# Side-chain replacements in a minibinder against a Micromonospora immunity protein

An aspartate at the end of the target sequence marked one edge of an otherwise leucine-rich site. The target was a contact-dependent growth inhibition system immunity protein from Micromonospora, and the binder was a 67-residue minibinder. All structures were computer models, and effects on binding were predicted from them rather than measured.

Target sequence: MATIEQLERSVWPDPGSDASFLVTRCAHLRRKPLAEFTVEDLRMMLGQEIGVPALLPLAVQVLLRDPLVEGDYYPGDLLSNVLRLPD

Starting binder: MARRRRDEGLSEEEYAELPVVPNAEEYAEQIRRKLSGMLSREEIERMIREIEARAERVRRILRRRAQ

Computed backbone of the complex, before any changes:
């Protein structure tokens, strides 16, 4: 299955040892097979505007099944991040 | 912000349904605007109806707890 790294044809350098959890997790998720993405993975990455062309269609399919699906924070947290994306 | 867990007196089902989405009308407007190029009108309106129905269910829960 494709990863964001493969689809963008761009390899990020590994985060430094002082990188935050968020920075480290997002870097890891760029190498994660898209088929394995959880709701929280989608919420986090779309909240950081990383991988949007690949992830937005996936998130929309999840939202069709349950628009108020909850990642780690609250019901609708994925939807909120999708709606906040720039046009 | 992390949501509060079951120790607040809510069932798992009630807790899972508490909306943090503030205004269903505002979300409906944003959904129509942002998703119209990706979803059919029927899909968008169904999604909006599901959000509205959940918001109404939460309002009923909150009214019962205030009594």
């Amino acid at each position: 299955m494709a990863t964001i790294e493969q689809l963008e044809r761009s390899v990020w350098p590994d985060p430094g040892s002082d990188a935050s959890f968020l920075v480290t997790r997002c870097a890891h998720l760029r190498r994660k097979p898209l088929a394995e993405f959880t709701v929280e993975d989608l919420r986090m990455m779309l909240g950081q505007e990383i991988g949007v062309p690949a992830l937005l269609p996936l998130a929309v399919q999840v939202l069709l099944r349950d628009p108020l699906v909850e990642g780690d924070y609250y019901p609708g947290d994925l939807l909120s991040n999708v709606l906040r994306l720039p046009d | 912000m992390a949501r509060r867990r079951r120790d607040e007196g809510l069932s798992e089902e009630e807790y899972a349904e508490l909306p943090v989405v503030p205004n269903a009308e505002e979300y409906a407007e944003q959904i129509r605007r942002k998703l119209s190029g990706m979803l059919s009108r029927e899909e968008i309106e169904r999604m909006i109806r599901e959000i509205e129905a959940r918001a109404e269910r939460v309002r009923r829960i909150l009214r019962r707890r205030a009594q």

The binder's second helix lay against target Leu79 and Leu83 and formed salt bridges to that aspartate, Asp87. Its third helix covered target Leu63, Leu64, Pro67 and Leu68. Each variant was made from, and compared with, the best design so far, termed the reference. All replacements were in the binder.

(1) Y27W and E50T altered both helices. Tyr27 had touched target Leu79 and Leu83 and hydrogen-bonded to Ser80, while Glu50 had rested on target Pro67. Relative to the starting design, predicted binding improved, and both replacements were carried forward. Trp27 lacked the hydrogen bond but kept both leucines and reached target Gly76, and Thr50 stayed on the proline. A broader ring and one less charge plausibly suited this nonpolar surface, although their effects were not separated.

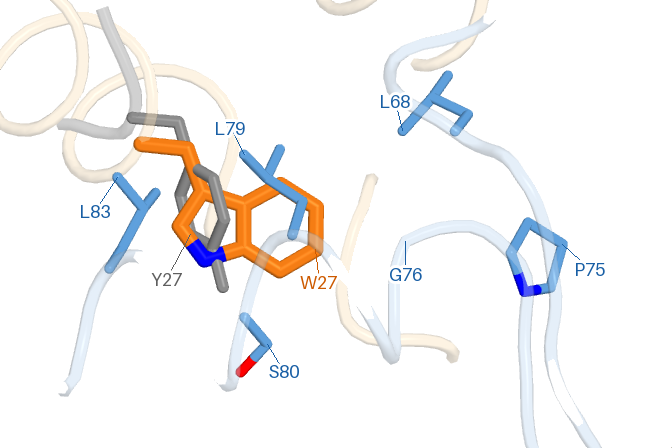
Y27W among target Gly76, Leu79, Ser80 and Leu83, with the old side chain gray, the new one orange and target residues blue. Only one of the repeated predictions is pictured each time, with dashes for its possible hydrogen bonds; only those that persist from model to model count as bonds in the text.

(2) R5N and R6Y replaced two loop arginines near the N-terminus, of which only Arg5 had grazed the target, at Tyr73. The pair seemed not to matter for predicted binding, and the reference stood. Binder Ile51 gained contact with target Leu79, but neither new residue engaged the target steadily, which probably explained the indifference.

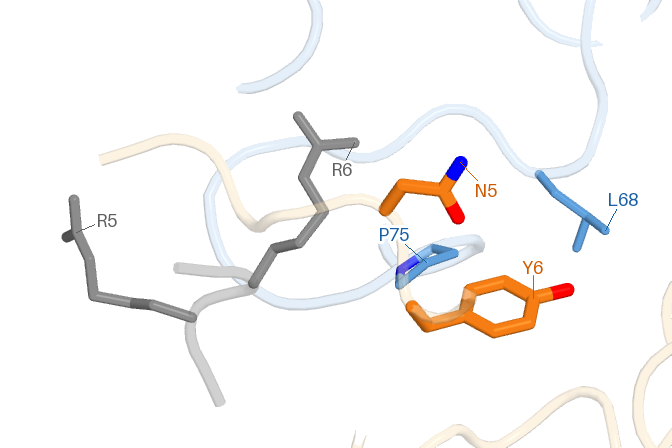
R5N and R6Y, with the old binder laid onto the new pose and target Leu68 and Pro75 drawn.

(3) P19I and Q30F changed a loop proline lying on target Tyr74 and a helical glutamine lying on target Leu83. The variant was predicted to bind about as strongly and was not kept. Both new residues retained those partners, and binder Tyr15 reached target Tyr74 and Pro75. The extra hydrophobic bulk apparently offered no net benefit.

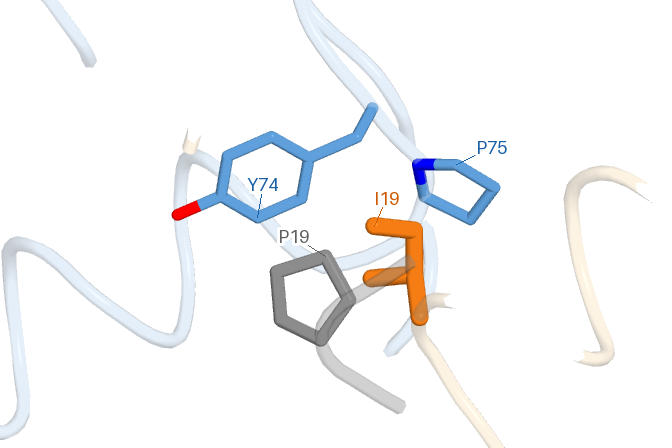
P19I beside target Tyr74 and Pro75.

(4) K34F and L35V altered neighbours in the second helix. Lys34 had leaned on target Leu83, hydrogen-bonded to the backbone of Leu83 and Leu85, and paired with Asp87. Binder Leu35 had only brushed target Val60 and Val82. With these replacements, predicted affinity fell sharply, and the reference stood. No reliable pose emerged. Phenylalanine can supply neither the charge nor the hydrogen bonds of lysine, a likely cause, although valine, a poor helix former, may have contributed.

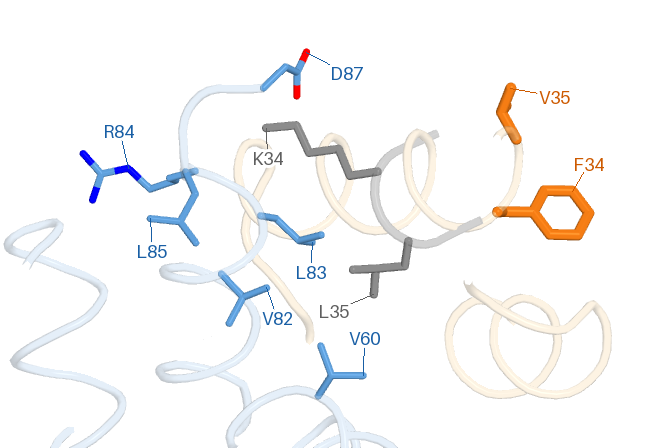
K34F and L35V laid onto the earlier design's pose, near target Val60, Val82, Leu83, Leu85 and Asp87.

(5) I31Y and K34N replaced the isoleucine facing target Leu79 and Leu83 and the lysine linked to the target's backbone and Asp87. Modelled binding deteriorated greatly, and neither was kept. The binder could not be placed with confidence. Asparagine is uncharged and was probably too short to reproduce lysine's links, while tyrosine may have crowded the leucines.

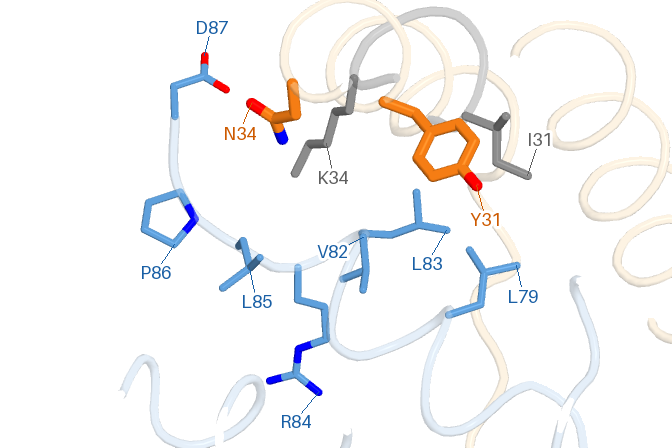
K34N and I31Y with target Leu79, Leu83, Leu85 and Asp87.

(6) R6Y and I31M changed an arginine with no steady partner and the isoleucine on target Leu79 and Leu83. The pair seemed to hurt predicted binding and was dropped. Met31 kept both leucines and Tyr6 grazed target Glu70, but binder Val20 lost target Leu68. Because R6Y had been tolerated in variant 2, the longer, more flexible methionine was the likelier cause.

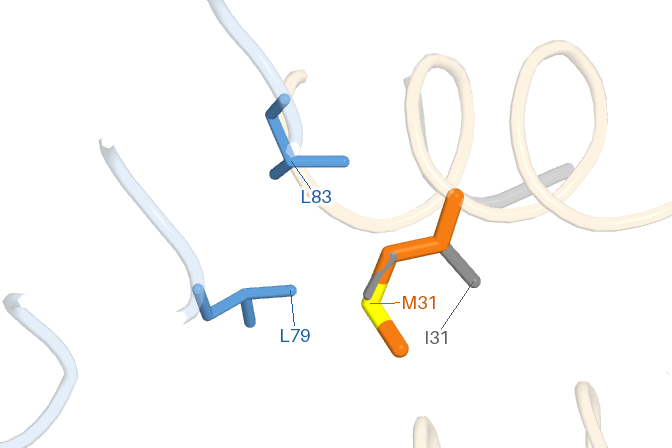
I31M against target Leu79 and Leu83.

(7) I31T and R54Y replaced that same isoleucine and a third-helix arginine resting on target Leu68. This variant was predicted to bind more strongly and became the reference. Tyr54 spanned target Leu68 and Pro75, whereas Thr31 only skimmed its leucines. Binder Leu18 also reached Pro75, and binder Ile51 exchanged target Leu68 for Leu79. Aromatic rings pack well against proline, which may have outweighed the looser contact at position 31, but neither replacement was tested alone.

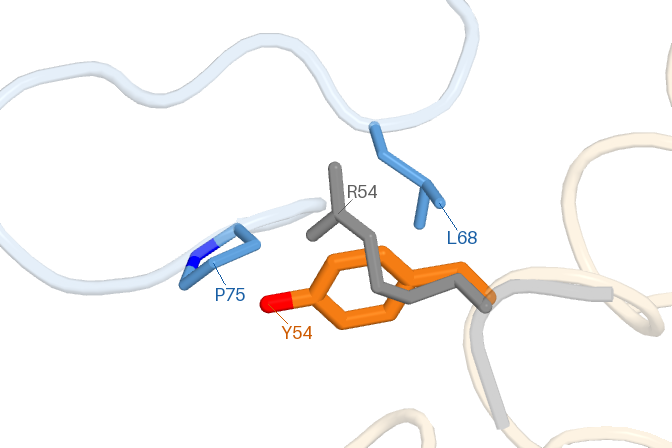
R54Y with target Leu68 and Pro75.

(8) A16R and V20I changed a first-helix alanine without steady target contact and a loop valine touching target Leu68. With both in the binder, computed affinity held, and the reference was unchanged. Arg16 found no lasting partner and Ile20 kept the same leucine, so the interface apparently gained nothing.

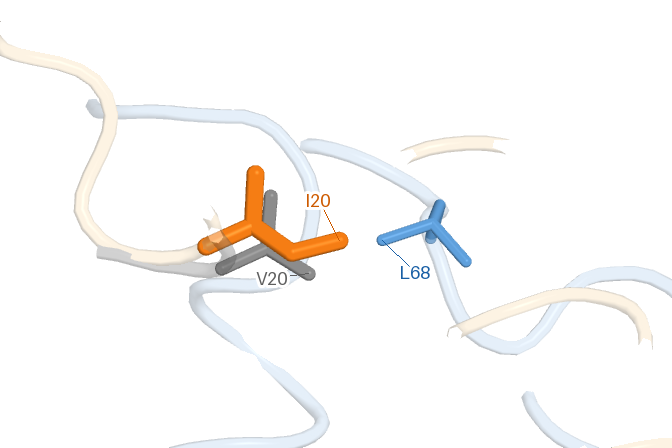
V20I beside target Leu68.

(9) M1W and R4F placed aromatic residues at the N-terminus, where Met1 had brushed target Tyr73 and Arg4 had lacked a stable partner. Relative to the reference, predicted binding deteriorated, and both were discarded. Neither ring made steady contact. The pose shifted, separating binder Leu18 from target Pro75 and binder Val20 from target Leu68, and this lost loop packing may have accounted for the decline.

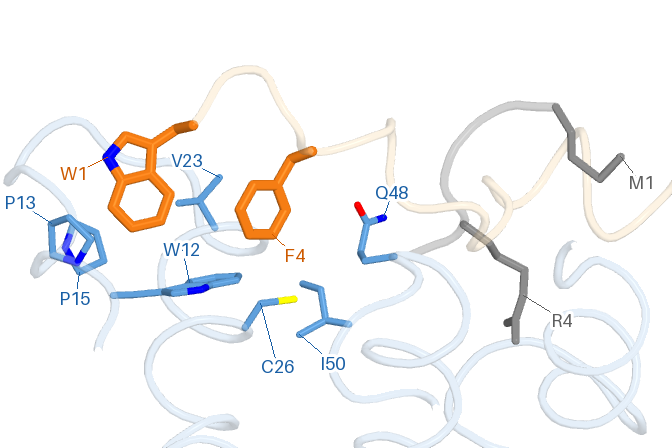
M1W and R4F, with the old binder laid onto the new pose and target residues including Trp12, Pro13, Val23 and Ile50.

(10) P19H and N23R altered the proline on target Tyr74 and a loop asparagine with no regular contact. The replacements seemed to hurt modelled binding and were not retained. His19 lost the tyrosine, Arg23 merely grazed target Ser80, and binder Leu18 and Val20 again lost their partners. Binder Arg4 gained a salt bridge to target Asp72 and contact with Tyr73, apparently too little to offset the loosened loop.

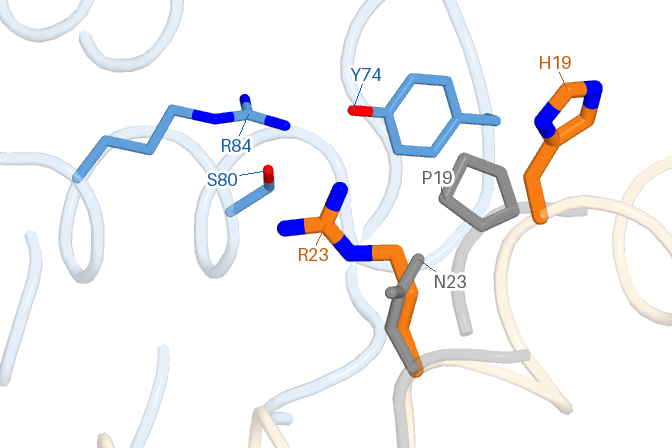
P19H and N23R with target Tyr74, Ser80 and Arg84.

(11) P19H and K34R changed the proline on target Tyr74 and the lysine bridging target Leu83, Leu85 and Asp87. The variant was predicted to bind less strongly, so the reference stood. His19 kept the tyrosine this time. Arg34 preserved the polar links and added a backbone hydrogen bond to target Pro86, but no longer packed against Leu83. Binder Arg33 lost its salt bridge to Asp87, and binder Leu18 and Tyr54 left target Pro75. New contacts from binder Arg4 to target Asp72 and binder Val20 to Pro75 apparently did not compensate. Either replacement could have been responsible.

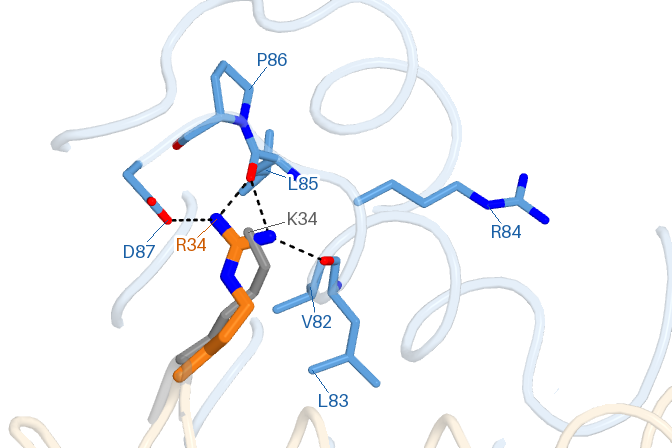
K34R with target Leu83, Leu85, Pro86 and Asp87.

(12) R33F and I51N replaced an arginine paired with target Asp87 and an isoleucine set against target Pro67 and Leu79. Once they were introduced, predicted affinity fell steeply, and both were rejected. No dependable pose was obtained. Removing a salt bridge and putting a polar amide into a nonpolar contact were both plausible causes.

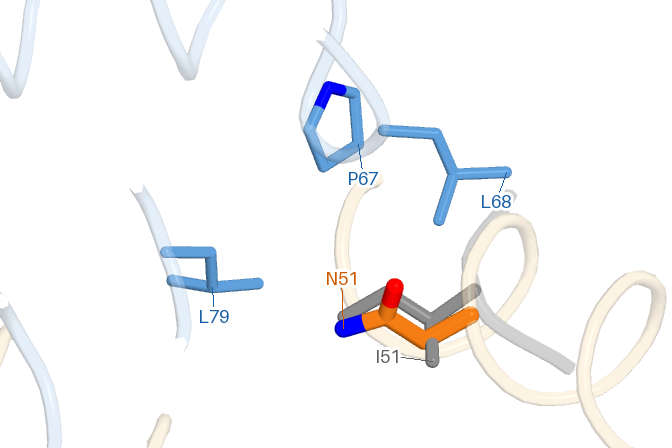
I51N with target Pro67, Leu68 and Leu79.

(13) W27L and Q30E changed the tryptophan covering target Gly76, Leu79, Ser80 and Leu83, and the glutamine sharing Leu83. Computed binding deteriorated greatly, leaving the reference in place. Leu27 reached only Leu83, Glu30 scarcely met it, and binder Val20 lost target Leu68. Leucine was probably unable to cover the surface beneath the indole ring.

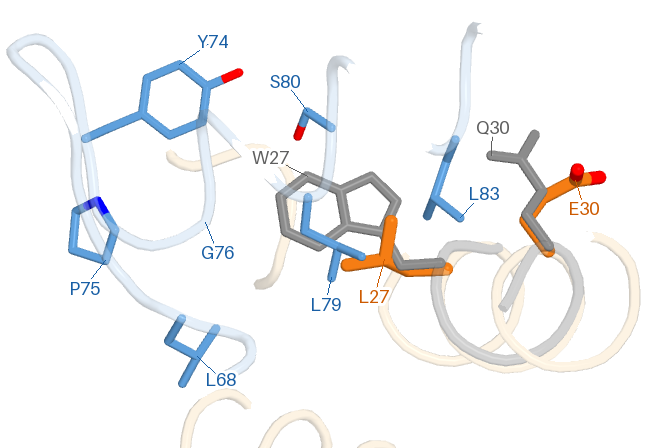
W27L and Q30E with target Gly76, Leu79, Ser80 and Leu83.

(14) Q30E and M38I altered the glutamine on target Leu83 and a methionine touching target Leu56 and Val60. The pair seemed not to matter for predicted binding and was not adopted. Glu30 kept its leucine, while Ile38 retained only Val60. This suggested that the Leu56 contact was dispensable and that W27L had driven the loss in variant 13.

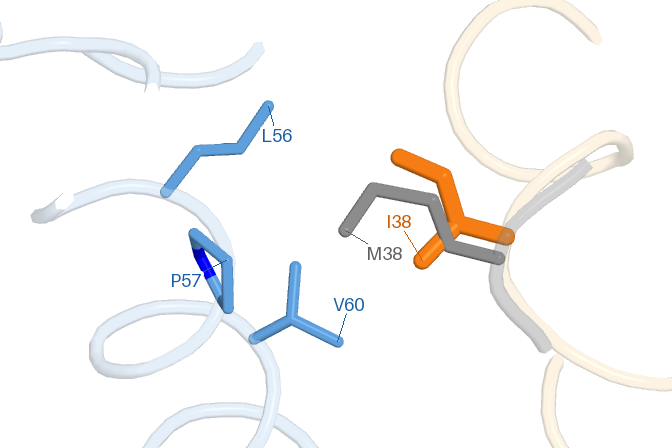
M38I near target Leu56, Pro57 and Val60.

(15) Q30E and T50V changed the same glutamine and the threonine on target Pro67. The variant was expected to bind about as strongly, and the reference remained. Both contacts persisted. Valine resembles threonine in shape, so the hydroxyl at position 50 probably contributed little.

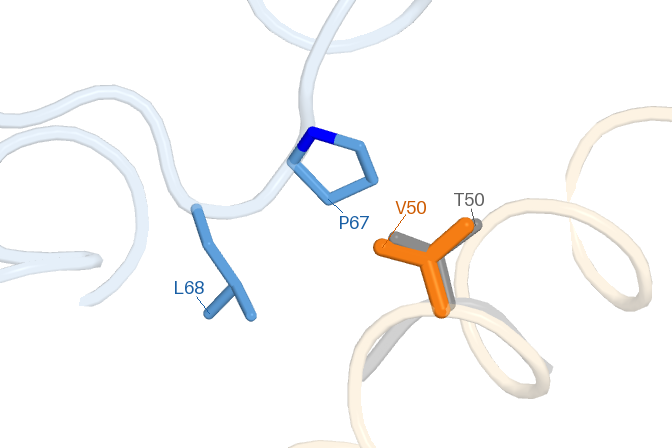
T50V beside target Pro67 and Leu68.

(16) P19L and W27A replaced the proline on target Tyr74 and the tryptophan lying across target Gly76, Leu79, Ser80 and Leu83. With these in the binder, predicted affinity fell, and neither was kept. Leu19 held the tyrosine, but Ala27 only brushed Leu83, and binder Leu18 lost target Pro75. Loss of the ring was again the likely cause, although the contacts did not explain why the decline was smaller than in variant 13.

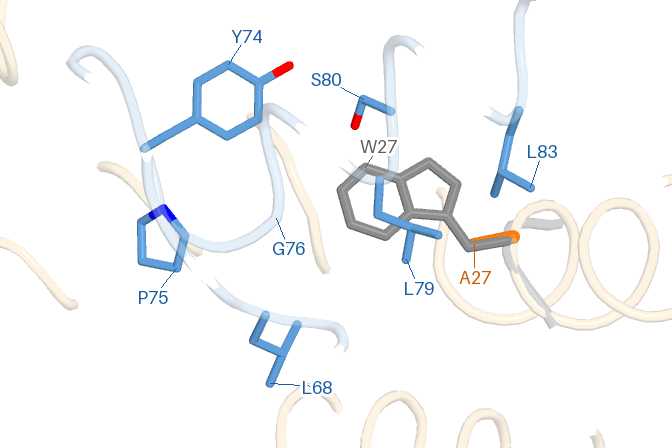
W27A with target Gly76, Leu79, Ser80 and Leu83.

The best design overall was variant 7, carrying Y27W, I31T, E50T and R54Y. It was predicted to bind better than the starting design, and its interface was modelled with confidence.

Final binder: MARRRRDEGLSEEEYAELPVVPNAEEWAEQTRRKLSGMLSREEIERMIRTIEAYAERVRRILRRRAQ

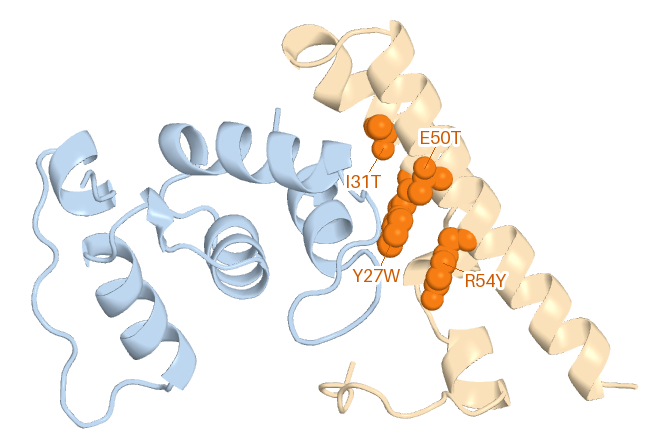
The final complex, with the target pale blue, the binder pale orange and side chains that differ from the start as orange spheres.

Taken together, the predictions favored a broad nonpolar face with a positively charged edge. On the binder's second helix, this meant tryptophan at 27 over target Gly76, Leu79, Ser80 and Leu83, with Lys34 bonding to the target backbone and joining Arg33 at target Asp87. On the third helix, it meant hydrophobic Ile51, threonine or valine at 50, and tyrosine at 54 against target Leu68 and Pro75, the last adopted together with threonine at 31. Binder Leu39 and Met47 covered target Leu64 but were never varied, while positions 20, 30 and 38 accepted some change without gain.

The predictions disfavored variants that shrank residue 27, replaced Lys34, put methionine or tyrosine at 31 or histidine at 19, or removed the charge at 33 while making 51 polar. Variants that detached binder residues 18 to 20 from target Leu68, Tyr74 or Pro75 also fared worse. Because every variant carried two replacements, these preferences for individual positions remained inferences.